The target is a putative TetR-family transcriptional regulator from Bifidobacterium: MNDSKIEAALDAAESDMQQAMKSSDVVALDRMISDDLVFTGVDGAAISKEDDLEAHRSGATHFERLDEVSRIVHASNGRNFTEVVADVATSEQGATRVARLKWHRDWEFIDGRWQVVKGSVALA

The starting binder is a nanobody of 116 residues: QLQLVESGGGLVQAGGSLRLSCTASGSTFLMGWFRQGPGKEREFVAVISRYYGTTYYVDSVKGRFTISRDNAKNTLYLQMNSLKSEDTAVYYCAAIPNSWGFTEYWGKGTRVTVSS

Predicted starting complex, target first:
Amino acid sequence: MNDSKIEAALDAAESDMQQAMKSSDVVALDRMISDDLVFTGVDGAAISKEDDLEAHRSGATHFERLDEVSRIVHASNGRNFTEVVADVATSEQGATRVARLKWHRDWEFIDGRWQVVKGSVALA
Amino acid sequence: QLQLVESGGGLVQAGGSLRLSCTASGSTFLMGWFRQGPGKEREFVAVISRYYGTTYYVDSVKGRFTISRDNAKNTLYLQMNSLKSEDTAVYYCAAIPNSWGFTEYWGKGTRVTVSS
Repeated sequence: MNDSKIEAALDAAESDMQQAMKSSDVVALDRMISDDLVFTGVDGAAISKEDDLEAHRSGATHFERLDEVSRIVHASNGRNFTEVVADVATSEQGATRVARLKWHRDWEFIDGRWQVVKGSVALA
Repeated sequence: QLQLVESGGGLVQAGGSLRLSCTASGSTFLMGWFRQGPGKEREFVAVISRYYGTTYYVDSVKGRFTISRDNAKNTLYLQMNSLKSEDTAVYYCAAIPNSWGFTEYWGKGTRVTVSS
């Protein structure tokens, strides 16, 4: 698959990821996230795939809003990643939290589908 | 809003042990410990998840520190064994209410001093 076809695939995968996050679609998230992924949070805390899925399943993470501000898709030289800046509003215990976040996701094609193998988030 | 109160800090000899506690007014997705040593930036130490009790530690404390929680007391613990002078820091309880690890709530901290 050439770089332009890979870029199109990553662009679609990133959009599917954001839709799954907005809807807390744990089945879709499970397919898009590598089982060995350890996600690095804003303050450096590590989060496993299983904890991330349970946060969605339990409602501990619920995106009232996830509005993309910008996107970078890179597919070249054996590196495949997306970077997204988005404005988020999340709810917990009746309180809404707002932030502008930057997600970095490294993608690999594993078992016939694109999966995130490394991820981090920072304040933008 | 969530309230976090740490206790258990103090002066201890190298090789010794301390147990830190953090009493919370509620629980969130992740709870954990951060520390800030003299002249250093605040750094991640350990975290424990609400649902599965999954733990992560910074490499420098693995095998020496154990994070745990007591649901009945709404209390987070850090058991610190085999303490070293480089463990000297103010230790902060933290609550991370979301899956992306954005720390929302901080305690005021408890000081740990490890003497030789």

The site spans a strand and loop region of the target from Val38 to Ser48, an acidic helix carrying Glu50, Asp51, Asp52 and Glu54, and a largely hydrophobic patch around Phe63, Leu101 and Leu123, with Glu92 and Arg97 nearby. Both chains are numbered sequentially, without an antibody scheme. All structures and outcomes here are computed rather than measured, so real binding may differ.

## Threonine 103 to lysine

The binder's Thr103 hydrogen-bonds to the target's Asp43 through both backbone and side chain. With lysine there, is predicted binding up, down or flat?

Down. The candidate has no reliable placement on the target. A positive charge beside an aspartate looks attractive, but lysine may be too long for such a close approach.

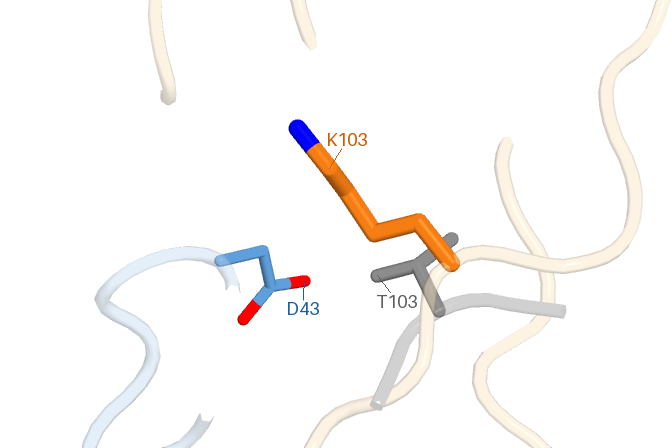
Threonine 103 to lysine beside target Asp43, with the old side chain gray, the new one orange and target residues blue. Dashes in these pictures mark polar contacts in a single prediction; the discussion ignores those that don't recur across predictions.

## Tryptophan 100 to glutamate

The binder's Trp100 rests against target Phe63, Thr90 and Leu101, and pairs backbones with Val42. What would you expect glutamate to do to binding?

Probably weaken it. No dependable complex emerges, plausibly because a carboxylate is costly to bury among mostly nonpolar neighbors.

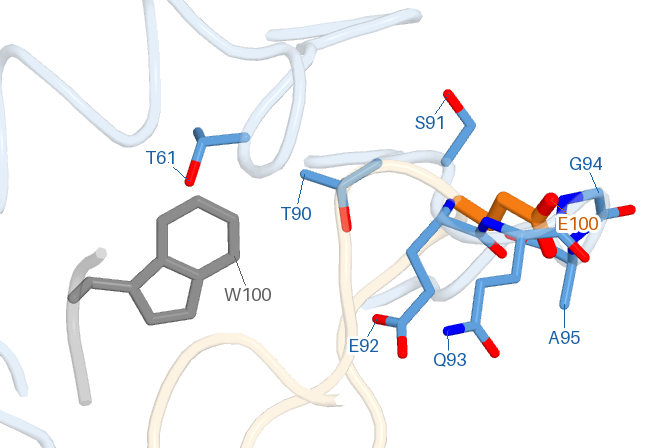
Tryptophan 100 to glutamate, overlaid on the earlier pose, with target Thr61, Thr90 and Glu92.

## Phenylalanine 29 to lysine

The binder's Phe29 lies against target Ile47, Asp51 and Ala55. If we make it lysine, do we lose affinity?

Yes, predicted affinity falls, and the binder's position becomes uncertain. Lysine likely covers Ile47 and Ala55 less well than a flat hydrophobic ring.

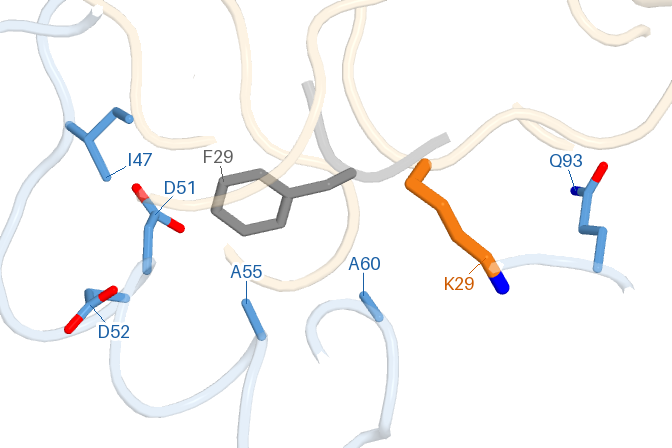
Phenylalanine 29 to lysine, overlaid on the earlier pose, with target Ile47, Asp51 and Ala55.

## Tyrosine 52 to glycine

The binder's Tyr52 leans on target Glu54 and hydrogen-bonds to it. True or false: glycine here would favor binding.

False; it is predicted to disfavor binding, and no clear arrangement results. Removing both ring and hydroxyl presumably loosens the hold on the helix.

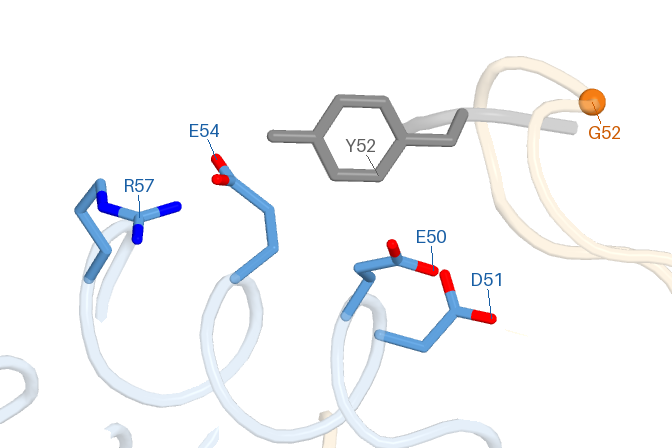
Tyrosine 52 to glycine, overlaid on the earlier pose, with target Glu50, Asp51 and Glu54.

## Substitutions at 102 and 104

This candidate changes phenylalanine 102 to isoleucine and glutamate 104 to tryptophan. The binder's Phe102 touches target Val42 and Leu123, while its Glu104 forms a salt bridge with target Arg97. How does the pair fare against the working design, our best so far?

It fares worse in the prediction, with no trustworthy contacts to inspect. The lost ring at 102 or the added bulk at 104 could be responsible.

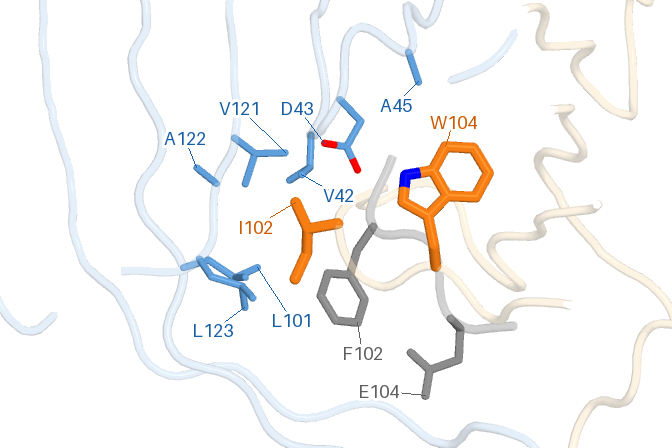
Phenylalanine 102 to isoleucine and glutamate 104 to tryptophan, with target Val42, Asp43 and Leu123.

## Tyrosine 56 to tryptophan

The binder's Tyr56 lies across target Val38, Ala46, Ile47 and Ser48. Is binding preserved with tryptophan?

No, modelled binding is reduced and the docking is unclear. This strand surface may have room for a single ring but not a fused pair.

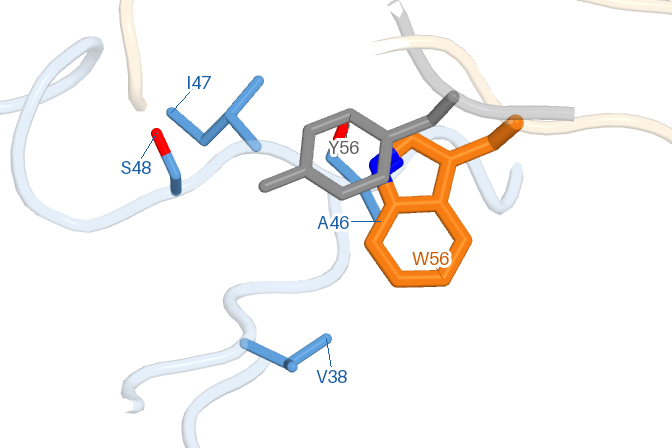
Tyrosine 56 to tryptophan, with target Val38, Ala46, Ile47 and Ser48.

## Substitutions at 29 and 105

Here phenylalanine 29 to leucine accompanies tyrosine 105 to threonine. The binder's Phe29 covers target Ile47, Asp51 and Ala55, and its Tyr105 hydrogen-bonds to target Arg97. Does computed binding go up, go down or stay flat?

It goes down, without a convincing complex. Either shorter side chain might fail to reach its partners, and their effects cannot be separated.

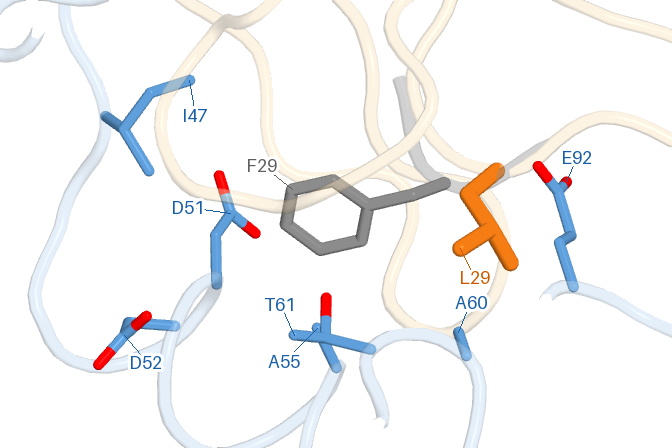
Phenylalanine 29 to leucine, with target Ile47, Asp51 and Ala55.

## Serine 99 to histidine

The binder's Ser99 hydrogen-bonds to target Asp52 and Thr61. What, if anything, would you expect histidine to do to binding strength?

Probably nothing: the prediction is about level, and the working design keeps serine. His99 loses the hydrogen bonds but presses against target Ile47, Asp52, Thr61 and Phe63, so broader packing may compensate.

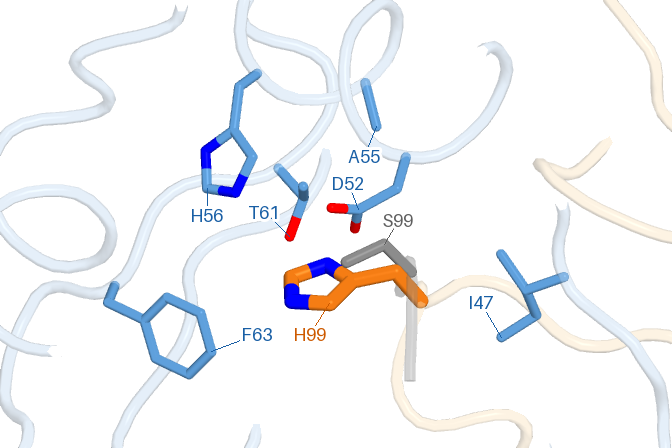
Serine 99 to histidine, with target Ile47, Asp52, Thr61 and Phe63.

## Substitutions at 52 and 100

Now tyrosine 52 to glycine joins tryptophan 100 to tyrosine. The binder's Tyr52 holds target Glu54, and its Trp100 meets target Phe63, Thr90 and Leu101. Do we lose affinity?

Yes, expected affinity drops, and the geometry is unresolved. Glycine 52 is already unfavorable alone, so this says little about tyrosine at 100.

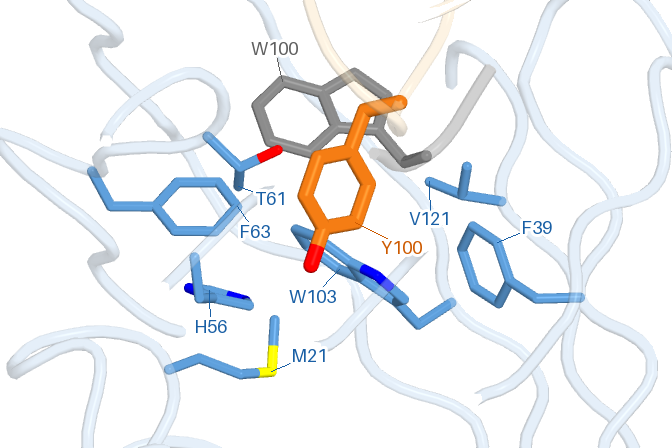
Tryptophan 100 to tyrosine, with target Phe39, Phe63 and Trp103.

## Substitutions at 52 and 103

Tyrosine 52 to tryptophan and threonine 103 to glutamate replace binder residues that hydrogen-bond to target Glu54 and Asp43, respectively. True or false: together they would favor binding.

False; the prediction disfavors them and leaves the interface in doubt. Glutamate could repel Asp43, or tryptophan could sit poorly on the helix.

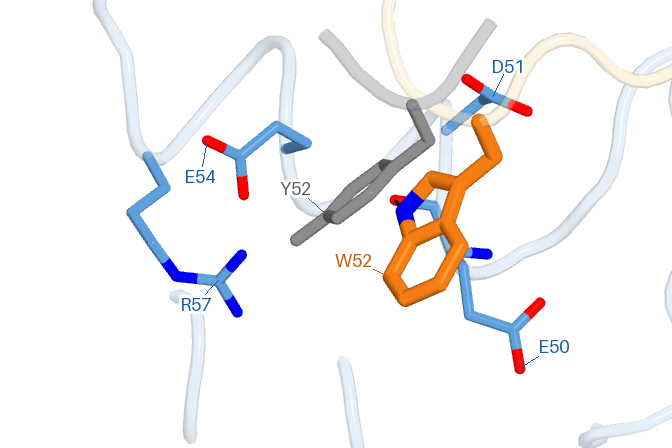
Tyrosine 52 to tryptophan, with target Glu50, Asp51, Glu54 and Arg57.

## Substitutions at 29 and 102

This candidate takes phenylalanine 29 to valine and phenylalanine 102 to histidine. The first binder ring contacts target Ile47, Asp51 and Ala55, the second Val42 and Leu123. How does it compare with the working design?

It is predicted to fare worse, with no credible placement. Valine is smaller and histidine more polar, so either may sacrifice hydrophobic contact.

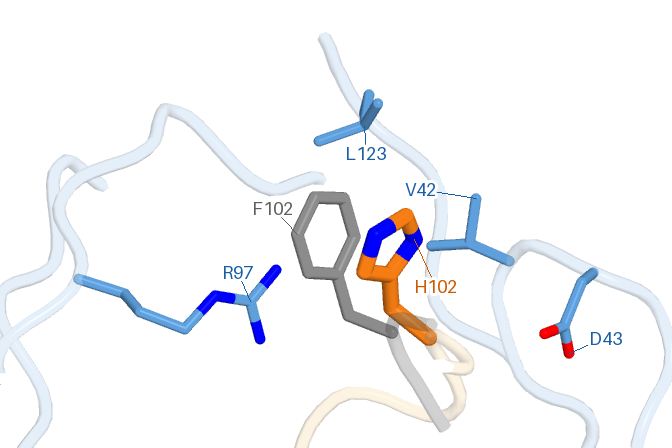
Phenylalanine 102 to histidine, with target Val42, Asp43, Arg97 and Leu123.

## Glutamate 104 to serine

The binder's Glu104 lies against target Arg97 in a salt bridge. Is binding preserved with serine?

Preserved and greatly improved, according to the prediction, and this becomes the working design. Ser104 gives up the salt bridge and hydrogen-bonds to target Asp43. With the target's Asp43 and Glu92 nearby, a small neutral hydroxyl probably suits this spot better than another negative charge.

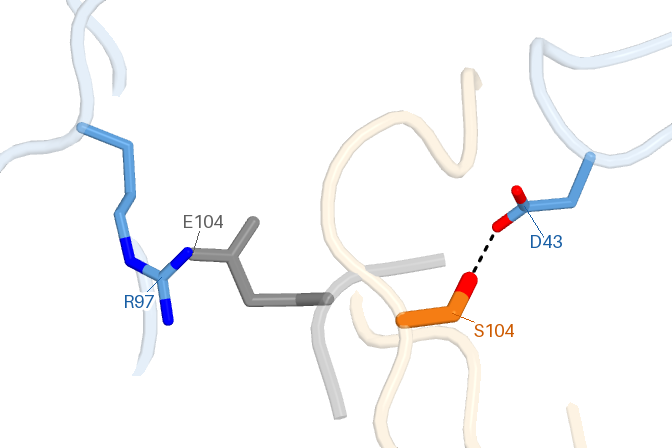
Glutamate 104 to serine, with target Asp43 and Arg97.

## Substitutions at 52 and 99

With Ser104 in place, tyrosine 52 to glycine is paired with serine 99 to glutamate. The binder's Tyr52 now lies along target Glu50, Asp51 and Glu54, while its Ser99 still bonds to target Asp52 and Thr61. Is modelled binding up, down or flat?

Far down, with no reliable structure for the complex. Beyond the missing tyrosine, a carboxylate near target Asp52 may add repulsion.

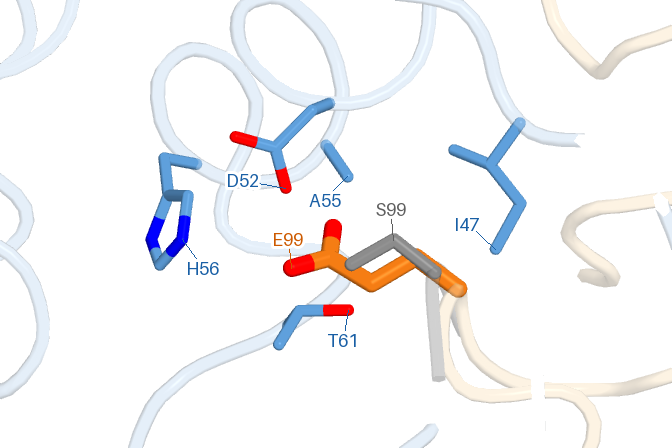
Serine 99 to glutamate, with target Ile47, Asp52 and Thr61.

## Tyrosine 52 to glycine, with Ser104

This substitution alone removes the binder ring that spans target Glu50, Asp51 and Glu54. What would you expect it to do to binding now?

Probably weaken it greatly. Gly52 makes no consistent contact. The binder also loses hydrogen bonds from Tyr51 to target Ser58 and from Thr54 to target Asp51. Its Val47 leaves target Ala45, although its Phe44 picks up target Ala46. The tyrosine therefore seems to steady the surrounding interface too.

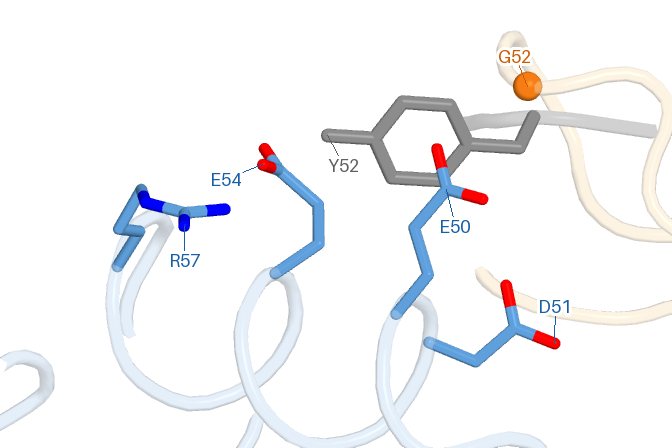
Tyrosine 52 to glycine, with target Glu50, Asp51, Glu54 and Arg57.

## Serine 49 to tyrosine

The binder's Ser49 sits against target Asp51 and hydrogen-bonds to it. If we put tyrosine there, do we lose affinity?

Yes, predicted affinity falls sharply, and the binder cannot be placed with confidence. Tyrosine still offers a hydroxyl, but its ring likely overfills the space.

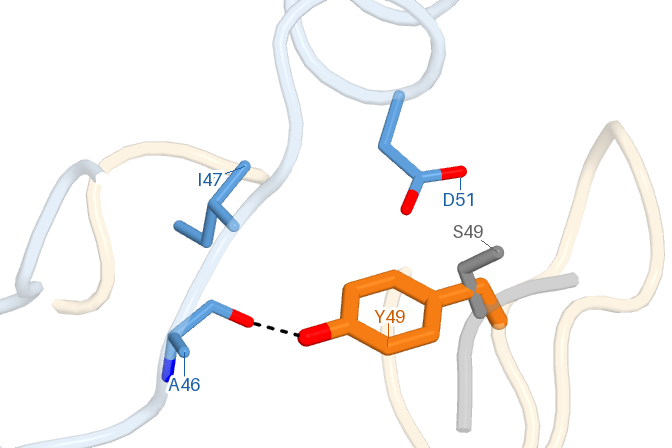
Serine 49 to tyrosine, with target Ala46, Ile47 and Asp51.

## Tryptophan 100 to leucine

The binder's Trp100 still contacts target Phe63, Thr90 and Leu101, with a backbone bond to Val42. True or false: leucine would favor binding.

True, by a large predicted margin, so Leu100 joins Ser104 in the working design. Leucine keeps the same partners. Elsewhere, binder Ser99 gains contact with target Ile47, while binder Val47 leaves target Ala45 and binder Tyr51 loses its bond to target Ser58. These contacts do not explain the gain, though a smaller nonpolar side chain may fit with less strain.

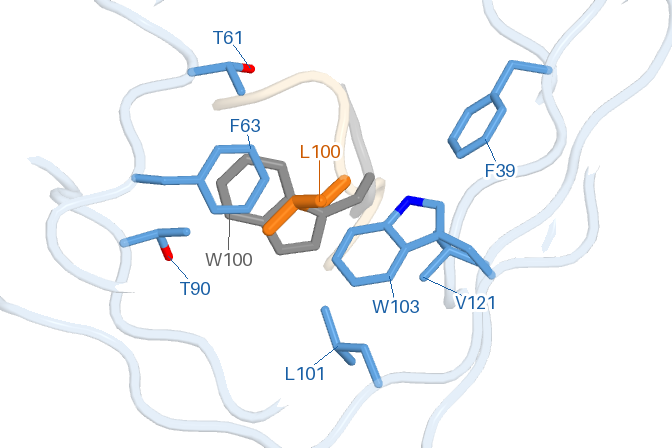
Tryptophan 100 to leucine, with target Phe63, Thr90 and Leu101.

## Substitutions at 51 and 103

Tyrosine 51 to phenylalanine and threonine 103 to alanine each remove a hydroxyl. The binder's Tyr51 touches target Glu54, and its Thr103 bonds to target Asp43 through backbone and side chain. How does this candidate fare?

It fares better in the prediction, and both substitutions are kept. Phe51 rests on target Glu54 and Ser58, while Ala103 tucks against Asp43 and retains the backbone bond. Both hydroxyls appear dispensable, but neither substitution can be credited alone.

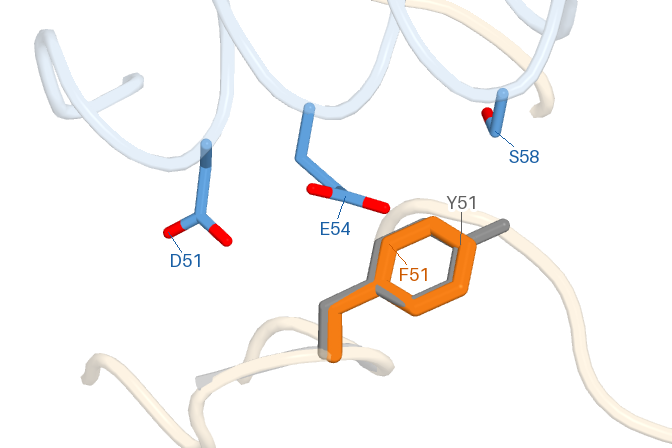
Tyrosine 51 to phenylalanine, with target Asp51, Glu54 and Ser58.

## What the predictions favor

The best design overall carries Phe51, Leu100, Ala103 and Ser104, and is predicted to bind far better than the start, with a confidently modelled interface: QLQLVESGGGLVQAGGSLRLSCTASGSTFLMGWFRQGPGKEREFVAVISRFYGTTYYVDSVKGRFTISRDNAKNTLYLQMNSLKSEDTAVYYCAAIPNSLGFASYWGKGTRVTVSS

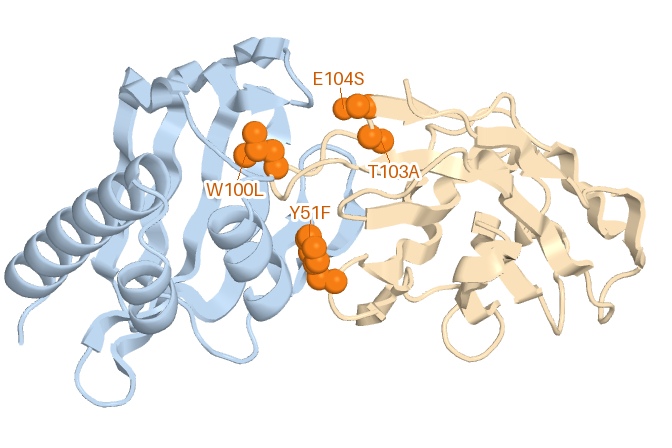
The final complex, with the target pale blue, the binder pale orange and side chains that differ from the start as orange spheres.

Along the target's acidic helix and adjoining strand, the predictions favor aromatic rings at binder positions 29, 51, 52 and 56. Tyr52 has the clearest support, since removing it is unfavorable in two backgrounds. The binder's small Ser49 and Thr54 supply hydrogen bonds to target Asp51.

In the binder's long loop, they favor leucine over tryptophan at 100, against target Phe63, Thr90 and Leu101, and retain Phe102 over target Val42 and Leu123. The loop's backbone bonds to target Val42 and Asp43, with small neutral residues preferred at 103 and 104. In the final complex, binder Ser104 bonds to target Glu92 and Arg97. Position 99 accepts serine or histidine.

The predictions argue against charge at binder positions 29 and 100, extra bulk at 49 and 56, and lysine at 103. They also suggest keeping carboxylates away from the target's acidic residues, even where a salt bridge is available, as at 104.